The starting design is a nanobody whose CDR2 lies against a sheet of the target, the endoribonuclease YbeY from an unclassified Parcubacteria bacterium. CDR1 meets a neighbouring helix, and CDR3 reaches along one of the strands.

Target: MTAFRNLTKQKPPVLAWQKLKNYVLGGKYELSLVLAGDRLLKNLNKRYRKKNKSADILSFSLSKNQGEIFINLKRCRRDLAFFYIHGLLHLKGLSHGVKMKNKEEAIMKKFGIKNYGK

Starting nanobody: QVQLQESGGGLVQAGGSLRLSCAASGRTFSVDVLGWFRQAPGTEREFVAAIRKIIGNTYYADSVKGRFTISIDKAKNTVYLQMNSLKPEDTAVYYCAAYVGPTSGGLADYWGQGTQVTVSS

Backbone model:
């Protein structure tokens, strides 16, 4: 199940949020997805990474079947699907690197998600 | 250096209620998620509930949804677990937990010493 909170005044783009979550994390995984702005992401980034700047995305694993993704909708709107998949893969246990990039590309192709960078 | 002190455990009959408390102290600036795990003899420690203070989001294991409620007194840095409709299967040591960074696998960074909850039939 995916719990969704939009803390911004912007409408999120339509995206297969639940289908992507189920594909990457499984149907039993309970995800909290929060769309937010610079203030919240800066606060969380300072608390957890000691960086006094806004983050694009933060993910937090709470248990093997419970996790959170915070996405800065203001900064990430164009590539929202990419950032969401990136967050899902982090919760799955992947680290940044070639393996994660390959899985991101494969998932985007499987779900027909275009790279807005071109 | 975060210290977590649980209280409120005890013996209760099935169908009864109990309220656990956990006070967090020390260097708590990085602590925004507080929660509860439990461990019965011969089992792995399992997630029960958590709350993210800054936005108030709460999380529950399926086994306790509808029966347990997590809440927080931000001024006291104290998290509570209201446990209603208790079952013998809820018998365990309950541990307060604090998260200070994202980790794969979902284990908390700081733990209390635990408080025993025993539910008799």
């Amino acid at each position: 199940m995916t719990a969704f909170r939009n803390l911004t005044k912007q409408k999120p783009p339509v995206l297969a949020w639940q289908k992507l979550k189920n594909y990457v994390l499984g149907g039993k995984y309970e995800l909290s997805l929060v769309l937010a702005g610079d203030r919240l992401l800066k606060n969380l980034n300072k608390r957890y990474r000691k960086k006094n700047k806004s983050a694009d995305i933060l993910s937090f694993s709470l248990s093997k079947n419970q996790g959170e993704i915070f996405i800065n909708l203001k900064r990430c709107r164009r590539d929202l699907a990419f950032f969401y998949i990136h967050g899902l893969l982090h919760l799955k246990g992947l680290s940044h690197g070639v393996k994660m990039k390959n899985k991101e590309e494969a998932i985007m192709k499987k779900f027909g998600i275009k790279n807005y960078g071109k | 250096q975060v210290q977590l002190q649980e209280s409120g455990g005890g013996l209760v009959q099935a169908g009864g209620s109990l309220r656990l408390s956990c006070a967090a102290s020390g260097r708590t600036f990085s602590v925004d998620v507080l929660g509860w795990f439990r461990q019965a003899p011969g089992t792995e420690r399992e997630f029960v509930a958590a709350i993210r203070k800054i936005i108030g989001n709460t999380y529950y294991a399926d086994s306790v949804k509808g029966r347990f409620t997590i809440s927080i007194d931000k001024a006291k840095n104290t998290v509570y677990l209201q446990m209603n409709s208790l079952k013998p299967e809820d018998t365990a040591v309950y541990y307060c937990a604090a998260y200070v960074g994202p980790t794969s696998g979902g284990l908390a960074d700081y733990w209390g010493q635990g408080t025993q909850v025993t539910v008799s039939s």

Numbering runs sequentially along each chain rather than by an antibody scheme. All structures and outcomes here are computed predictions, not measurements. Each step mutates the parent sequence, meaning the best design so far, and is judged against it.

We begin with R52D/N57Y in CDR2. R52 forms a salt bridge with target E68, hydrogen-bonds to Y48 and lies against F60 and F70, while N57 hydrogen-bonds to target R5 and S32. My guess is that the pair weakens binding. D52 puts negative charge beside target E68, and Y57 touches its partners without hydrogen bonds; either could contribute.

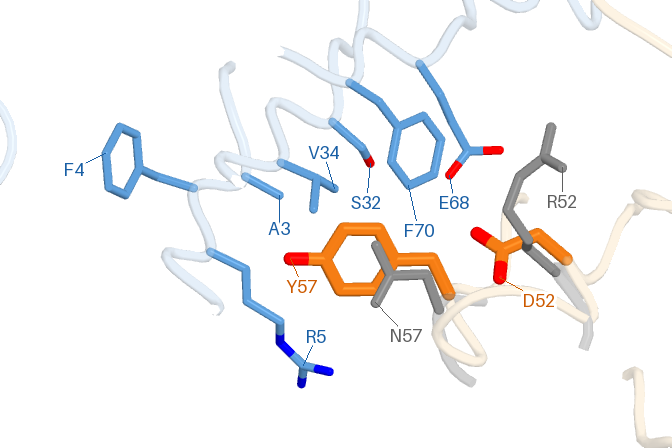
R52D and N57Y near target R5, S32 and E68, with old side chains gray, new ones orange and target residues blue. The close-ups each come from a single predicted structure, whose polar contacts are dashed; some don't hold up in repeat predictions, and the text doesn't count them.

Next comes I55M/V100P/G106N. I55 contacts target L40 and F70, its backbone bonding to R5; V100 grazes target R47 and Y48; and G106 makes a backbone hydrogen bond to target S61. With these mutations, binding would probably be badly compromised. M55 shifts toward target V34 and loses the backbone bond, while N106 still bonds to S61. Proline may also constrain CDR3 unfavorably.

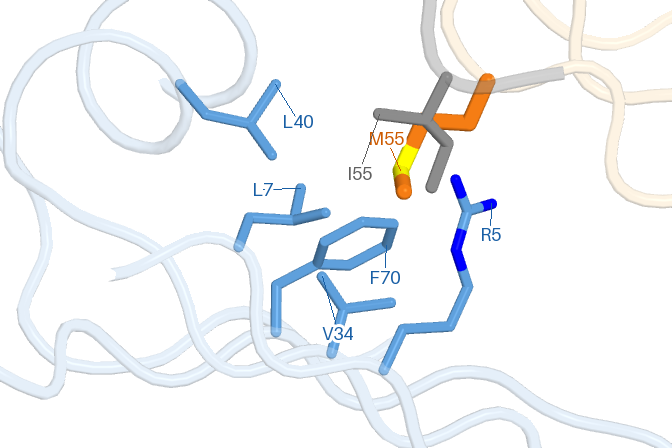
I55M beside target R5, V34, L40 and F70.

N57D/V100Y changes the asparagine bonded to target R5 and S32, along with the peripheral valine. The model has this binder far underperforming the parent sequence. D57 gains a salt bridge to target R5, but the hydrogen bonds to S32, Y48 and S61 disappear. A charge pair apparently cannot make up for the other changes.

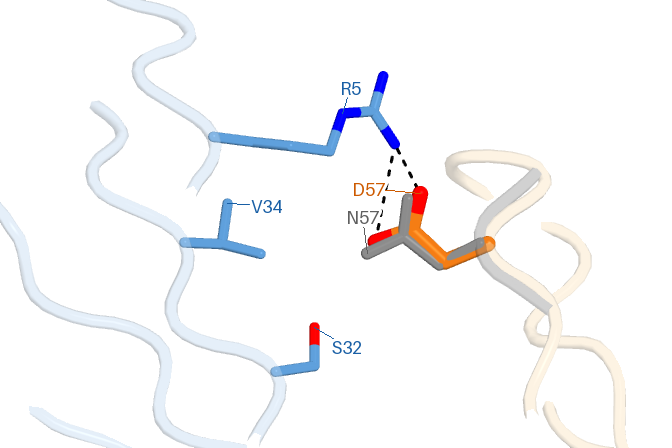
N57D beside target R5, S32 and V34.

In S30G/I54R, the serine hydrogen-bonds to the backbone of target R47, and the isoleucine rests against target L40 and N43. The pair appears detrimental to predicted binding. Glycine loses the bond, and R54 brings positive charge near target R47, where repulsion is plausible.

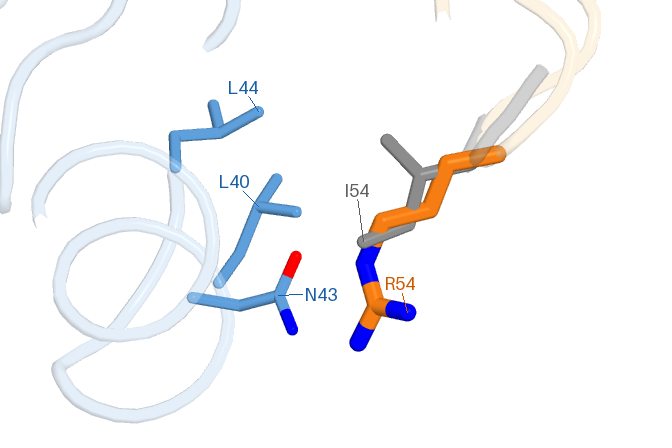
I54R beside target L40, N43 and L44.

S30D/N57Y/Y99L alters the same serine and asparagine, plus Y99, which leans on target L62 and bonds to its backbone. I expect much weaker binding. D30 finds no lasting partner, Y57 only contacts target R5 and V34, and L99 just brushes target S61. The hydrogen bonds lost across all the loops probably add up.

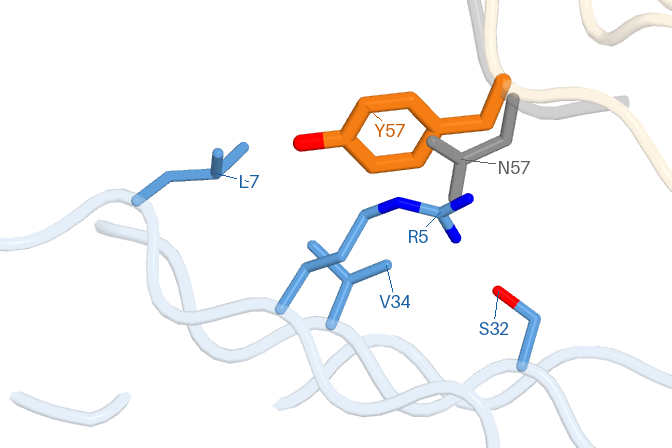
N57Y near target R5, L7, S32 and V34.

F29Y/I54V/G106R replaces the isoleucine at target L40 and N43, and residues whose backbones bond to target R47 (F29) and S61 (G106). Binding would probably suffer severely. The model cannot place this nanobody reliably, so there are no contacts to interpret, though arginine may be too bulky for the glycine's position.

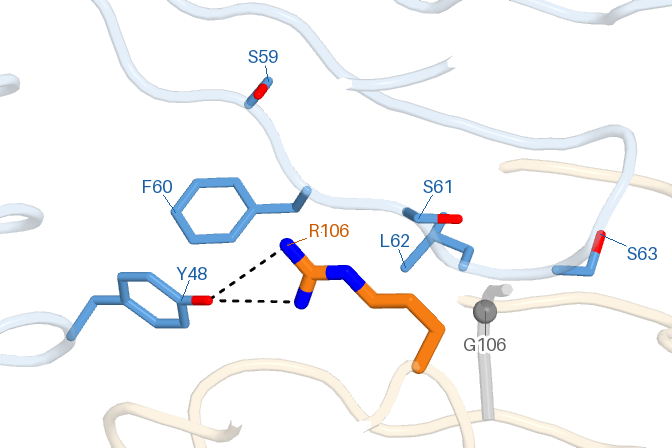
G106R near target S59, F60, S61 and L62.

Y59K/G101E changes a tyrosine that lies over target S32, L62 and E68, hydrogen-bonding to E68, and a glycine that skims target Y48. This binder is predicted to fall far below the parent sequence, with no dependable placement. Lysine might pair with target E68, but it lacks the ring's broad surface.

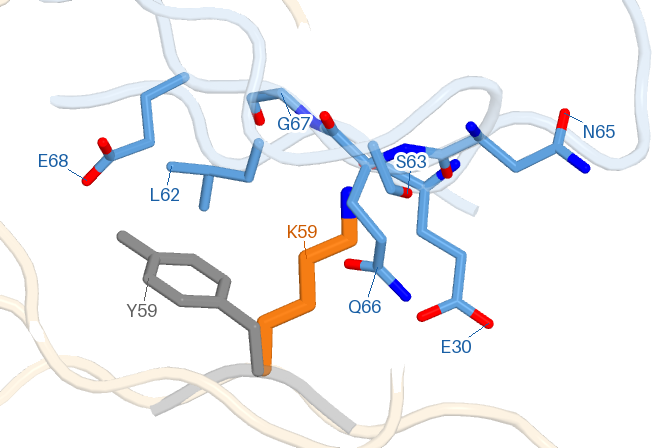
Y59K overlaid on the parent's pose, near target E30, L62 and E68.

R52G/Y59D changes both CDR2 side chains that engage target E68. In the model it appears highly detrimental, and the binding geometry is uncertain. Removing the salt bridge while introducing an acid near that glutamate is a likely cause.

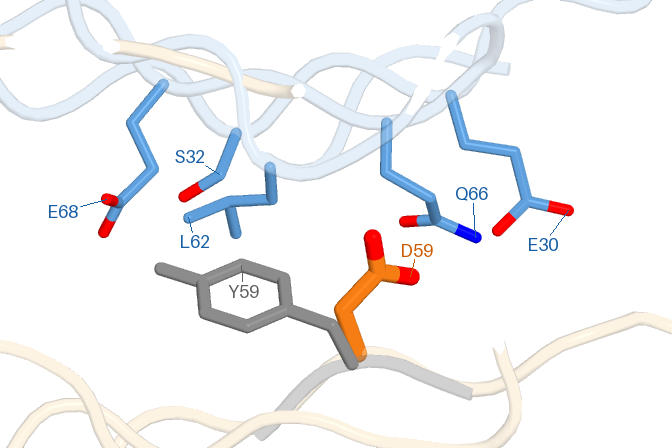
Y59D overlaid on the parent's pose, near target S32, L62 and E68.

V100N/G101K mutates adjacent CDR3 residues that only graze the helix around target Y48. My guess is that it strengthens binding, and it becomes the parent sequence. The contacts do not explain why: both new residues remain marginal, and G106 loses its bond to target S61.

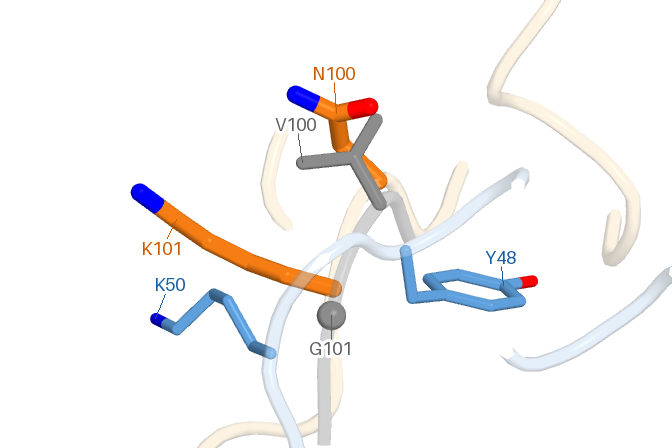
V100N and G101K near target Y48 and K50.

In V33L/K53V, CDR1's V33 lightly touches target Y48, L62 and E68, while CDR2's K53 has no consistent partner. Binding would probably improve, so both are carried forward. L33 reaches target L62 and makes a backbone hydrogen bond to Y48, and binder Y59 gains a bond to target S32. The longer leucine plausibly fills spare room, though V53, still without a partner, could help indirectly.

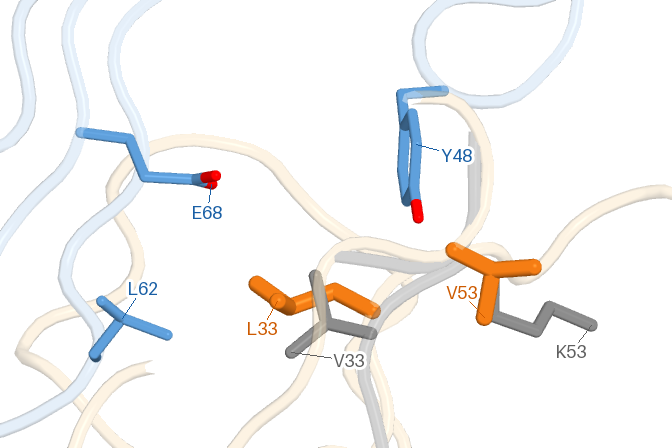
V33L and K53V, with target Y48, L62 and E68.

L33V/N100V restores valines in place of that leucine and of the asparagine skimming target Y48 and K50. The binder is predicted to underperform the parent sequence. V33 loses the close fit to target L62 and the bond to Y48, which supports a role for leucine without isolating it.

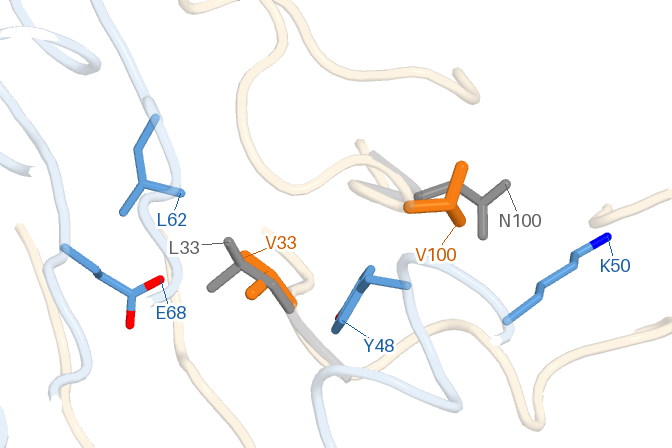
L33V and N100V near target Y48, K50, L62 and E68.

I54L/I55K/T103Y changes the isoleucines covering target V34, L40 and F70, and a threonine that now bonds to the backbone of target S59 through both its own backbone and its hydroxyl. The combination appears very damaging to predicted binding, leaving no trustworthy complex. Lysine may suit the hydrophobic patch poorly, and tyrosine may crowd the strand.

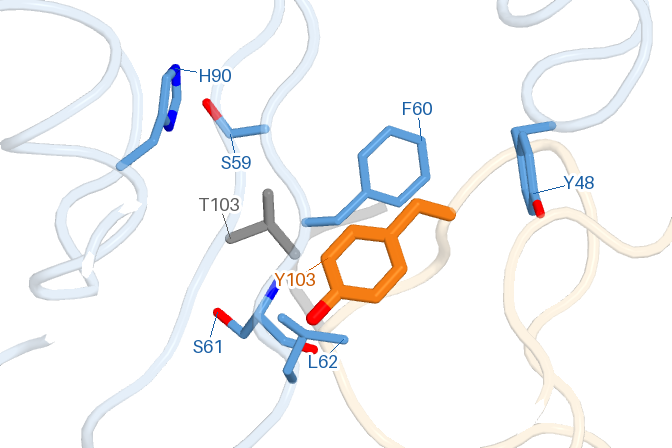
T103Y overlaid on the parent's pose, near target S59, F60 and H90.

R52L/G105N replaces the arginine linking target Y48, E68 and F70, and a glycine just brushing target S61. I expect binding to weaken sharply, and the model settles on no clear arrangement. Leucine offers neither charge nor side-chain hydrogen bonds. Every replacement of R52 has fared worse, although always alongside another mutation.

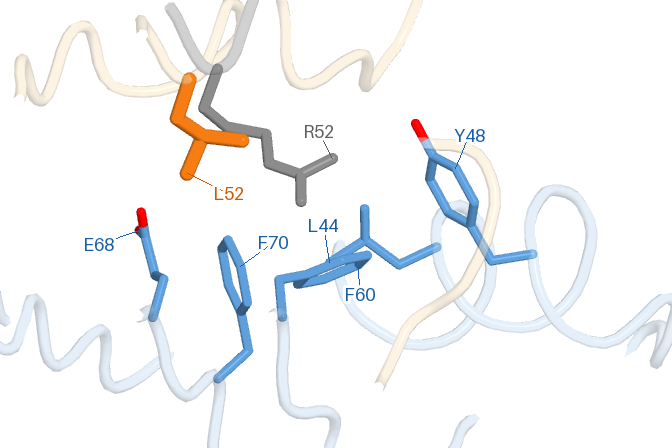
R52L near target Y48, F60, E68 and F70.

Y59I/Y99W/P102K changes the tyrosine bonded to target S32 and E68, the tyrosine at target L62, and a proline nestled against target Y48 and F60. Binding would probably be greatly compromised. With the complex too uncertain to read, I can only suggest that these ring contacts are hard to replace together.

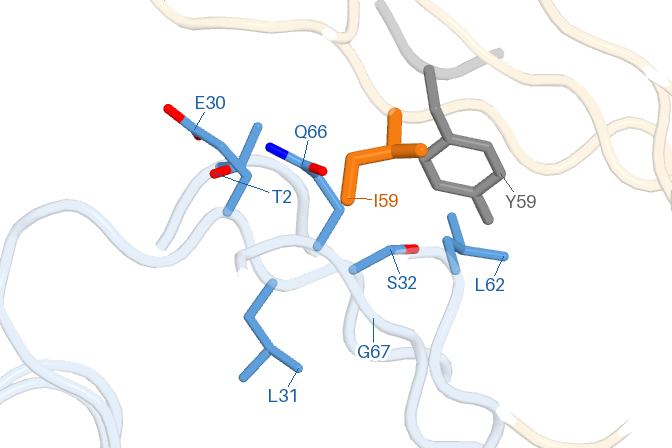
Y59I near target E30, S32, L62 and Q66.

V31L/Y59W/G105L changes Y59 again, with a valine grazing target R47 and Y48 and the glycine near target S61. This binder is predicted to outperform the parent sequence and replaces it. W59 spreads across target E30, S32, L62 and Q66 to E68, trading tyrosine's hydrogen bonds for ones to the E30 and G67 backbones. L31 meets target N43 and R47 and bonds through its backbone to Y48, as CDR1 rearranges its contacts; L105 stays peripheral. Broader coverage probably helps, but the credit cannot be divided.

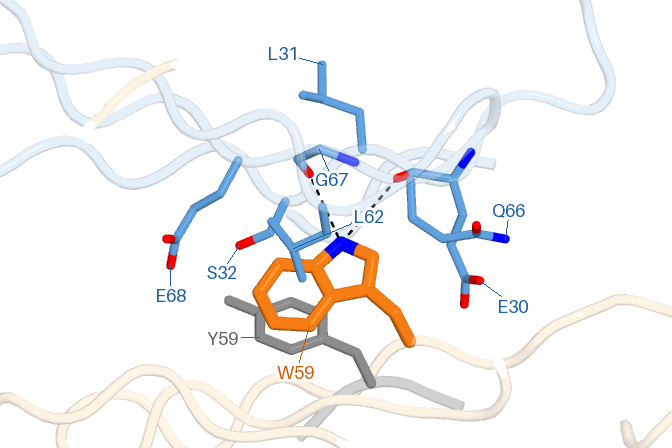
Y59W among target E30, S32, L62, Q66, G67 and E68.

N100T/T103N mutates the asparagine skimming target Y48 and the threonine that bonds to target S59 and touches H90. The pair appears strongly detrimental to predicted binding. N103 keeps the backbone pairing but loses the side-chain bond and the H90 contact, while T100 remains marginal. Threonine's short reach may be what fits this strand.

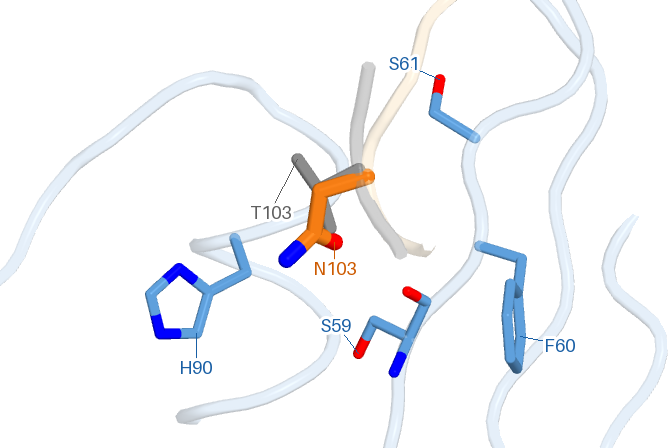
T103N beside target S59, F60, S61 and H90.

The best design therefore carries V31L/V33L/K53V/Y59W/V100N/G101K/G105L. It is predicted to bind far better than the start, with a confidently modelled interface.

Final nanobody: QVQLQESGGGLVQAGGSLRLSCAASGRTFSLDLLGWFRQAPGTEREFVAAIRVIIGNTWYADSVKGRFTISIDKAKNTVYLQMNSLKPEDTAVYYCAAYNKPTSLGLADYWGQGTQVTVSS

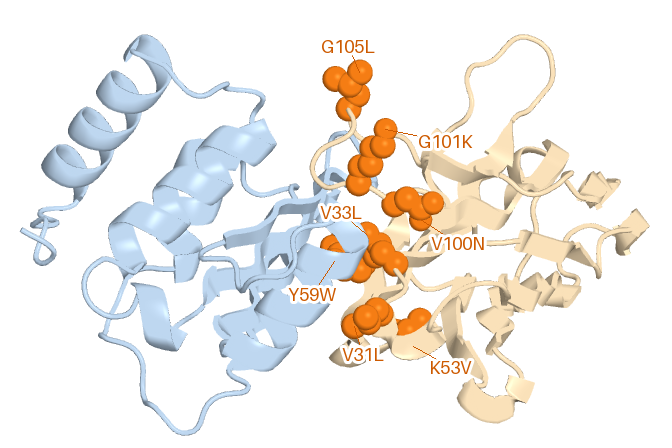
The final complex, target pale blue and nanobody pale orange, with side chains that differ from the start as orange spheres.

The predictions favor a binder that covers the target's sheet while satisfying its polar groups, with the caveat that no mutation was tried alone. In CDR2, they favor arginine at 52 between target E68, Y48 and F60, a neutral hydrogen-bonding asparagine at 57 for target R5 and S32, and a broad aromatic at 59, preferably tryptophan. Isoleucine at 55 suits the patch at target V34 and F70.

In CDR1, leucines at 31 and 33 fit against the helix and target L62, and D32 pairs with target R47. In CDR3, Y99 holds target L62, P102 sits against target Y48 and F60, and T103 bonds to the target's S59 backbone. Framework F47, Y60 and K65 complete the interface around target Q66 and E30.

The modelled results argue against acids at 52, 57 or 59, positive charges at 54 or 55, nonaromatic residues at 59, and larger replacements for T103. The gains come instead with larger side chains that extend existing contacts, and with some peripheral changes that the contacts leave unexplained.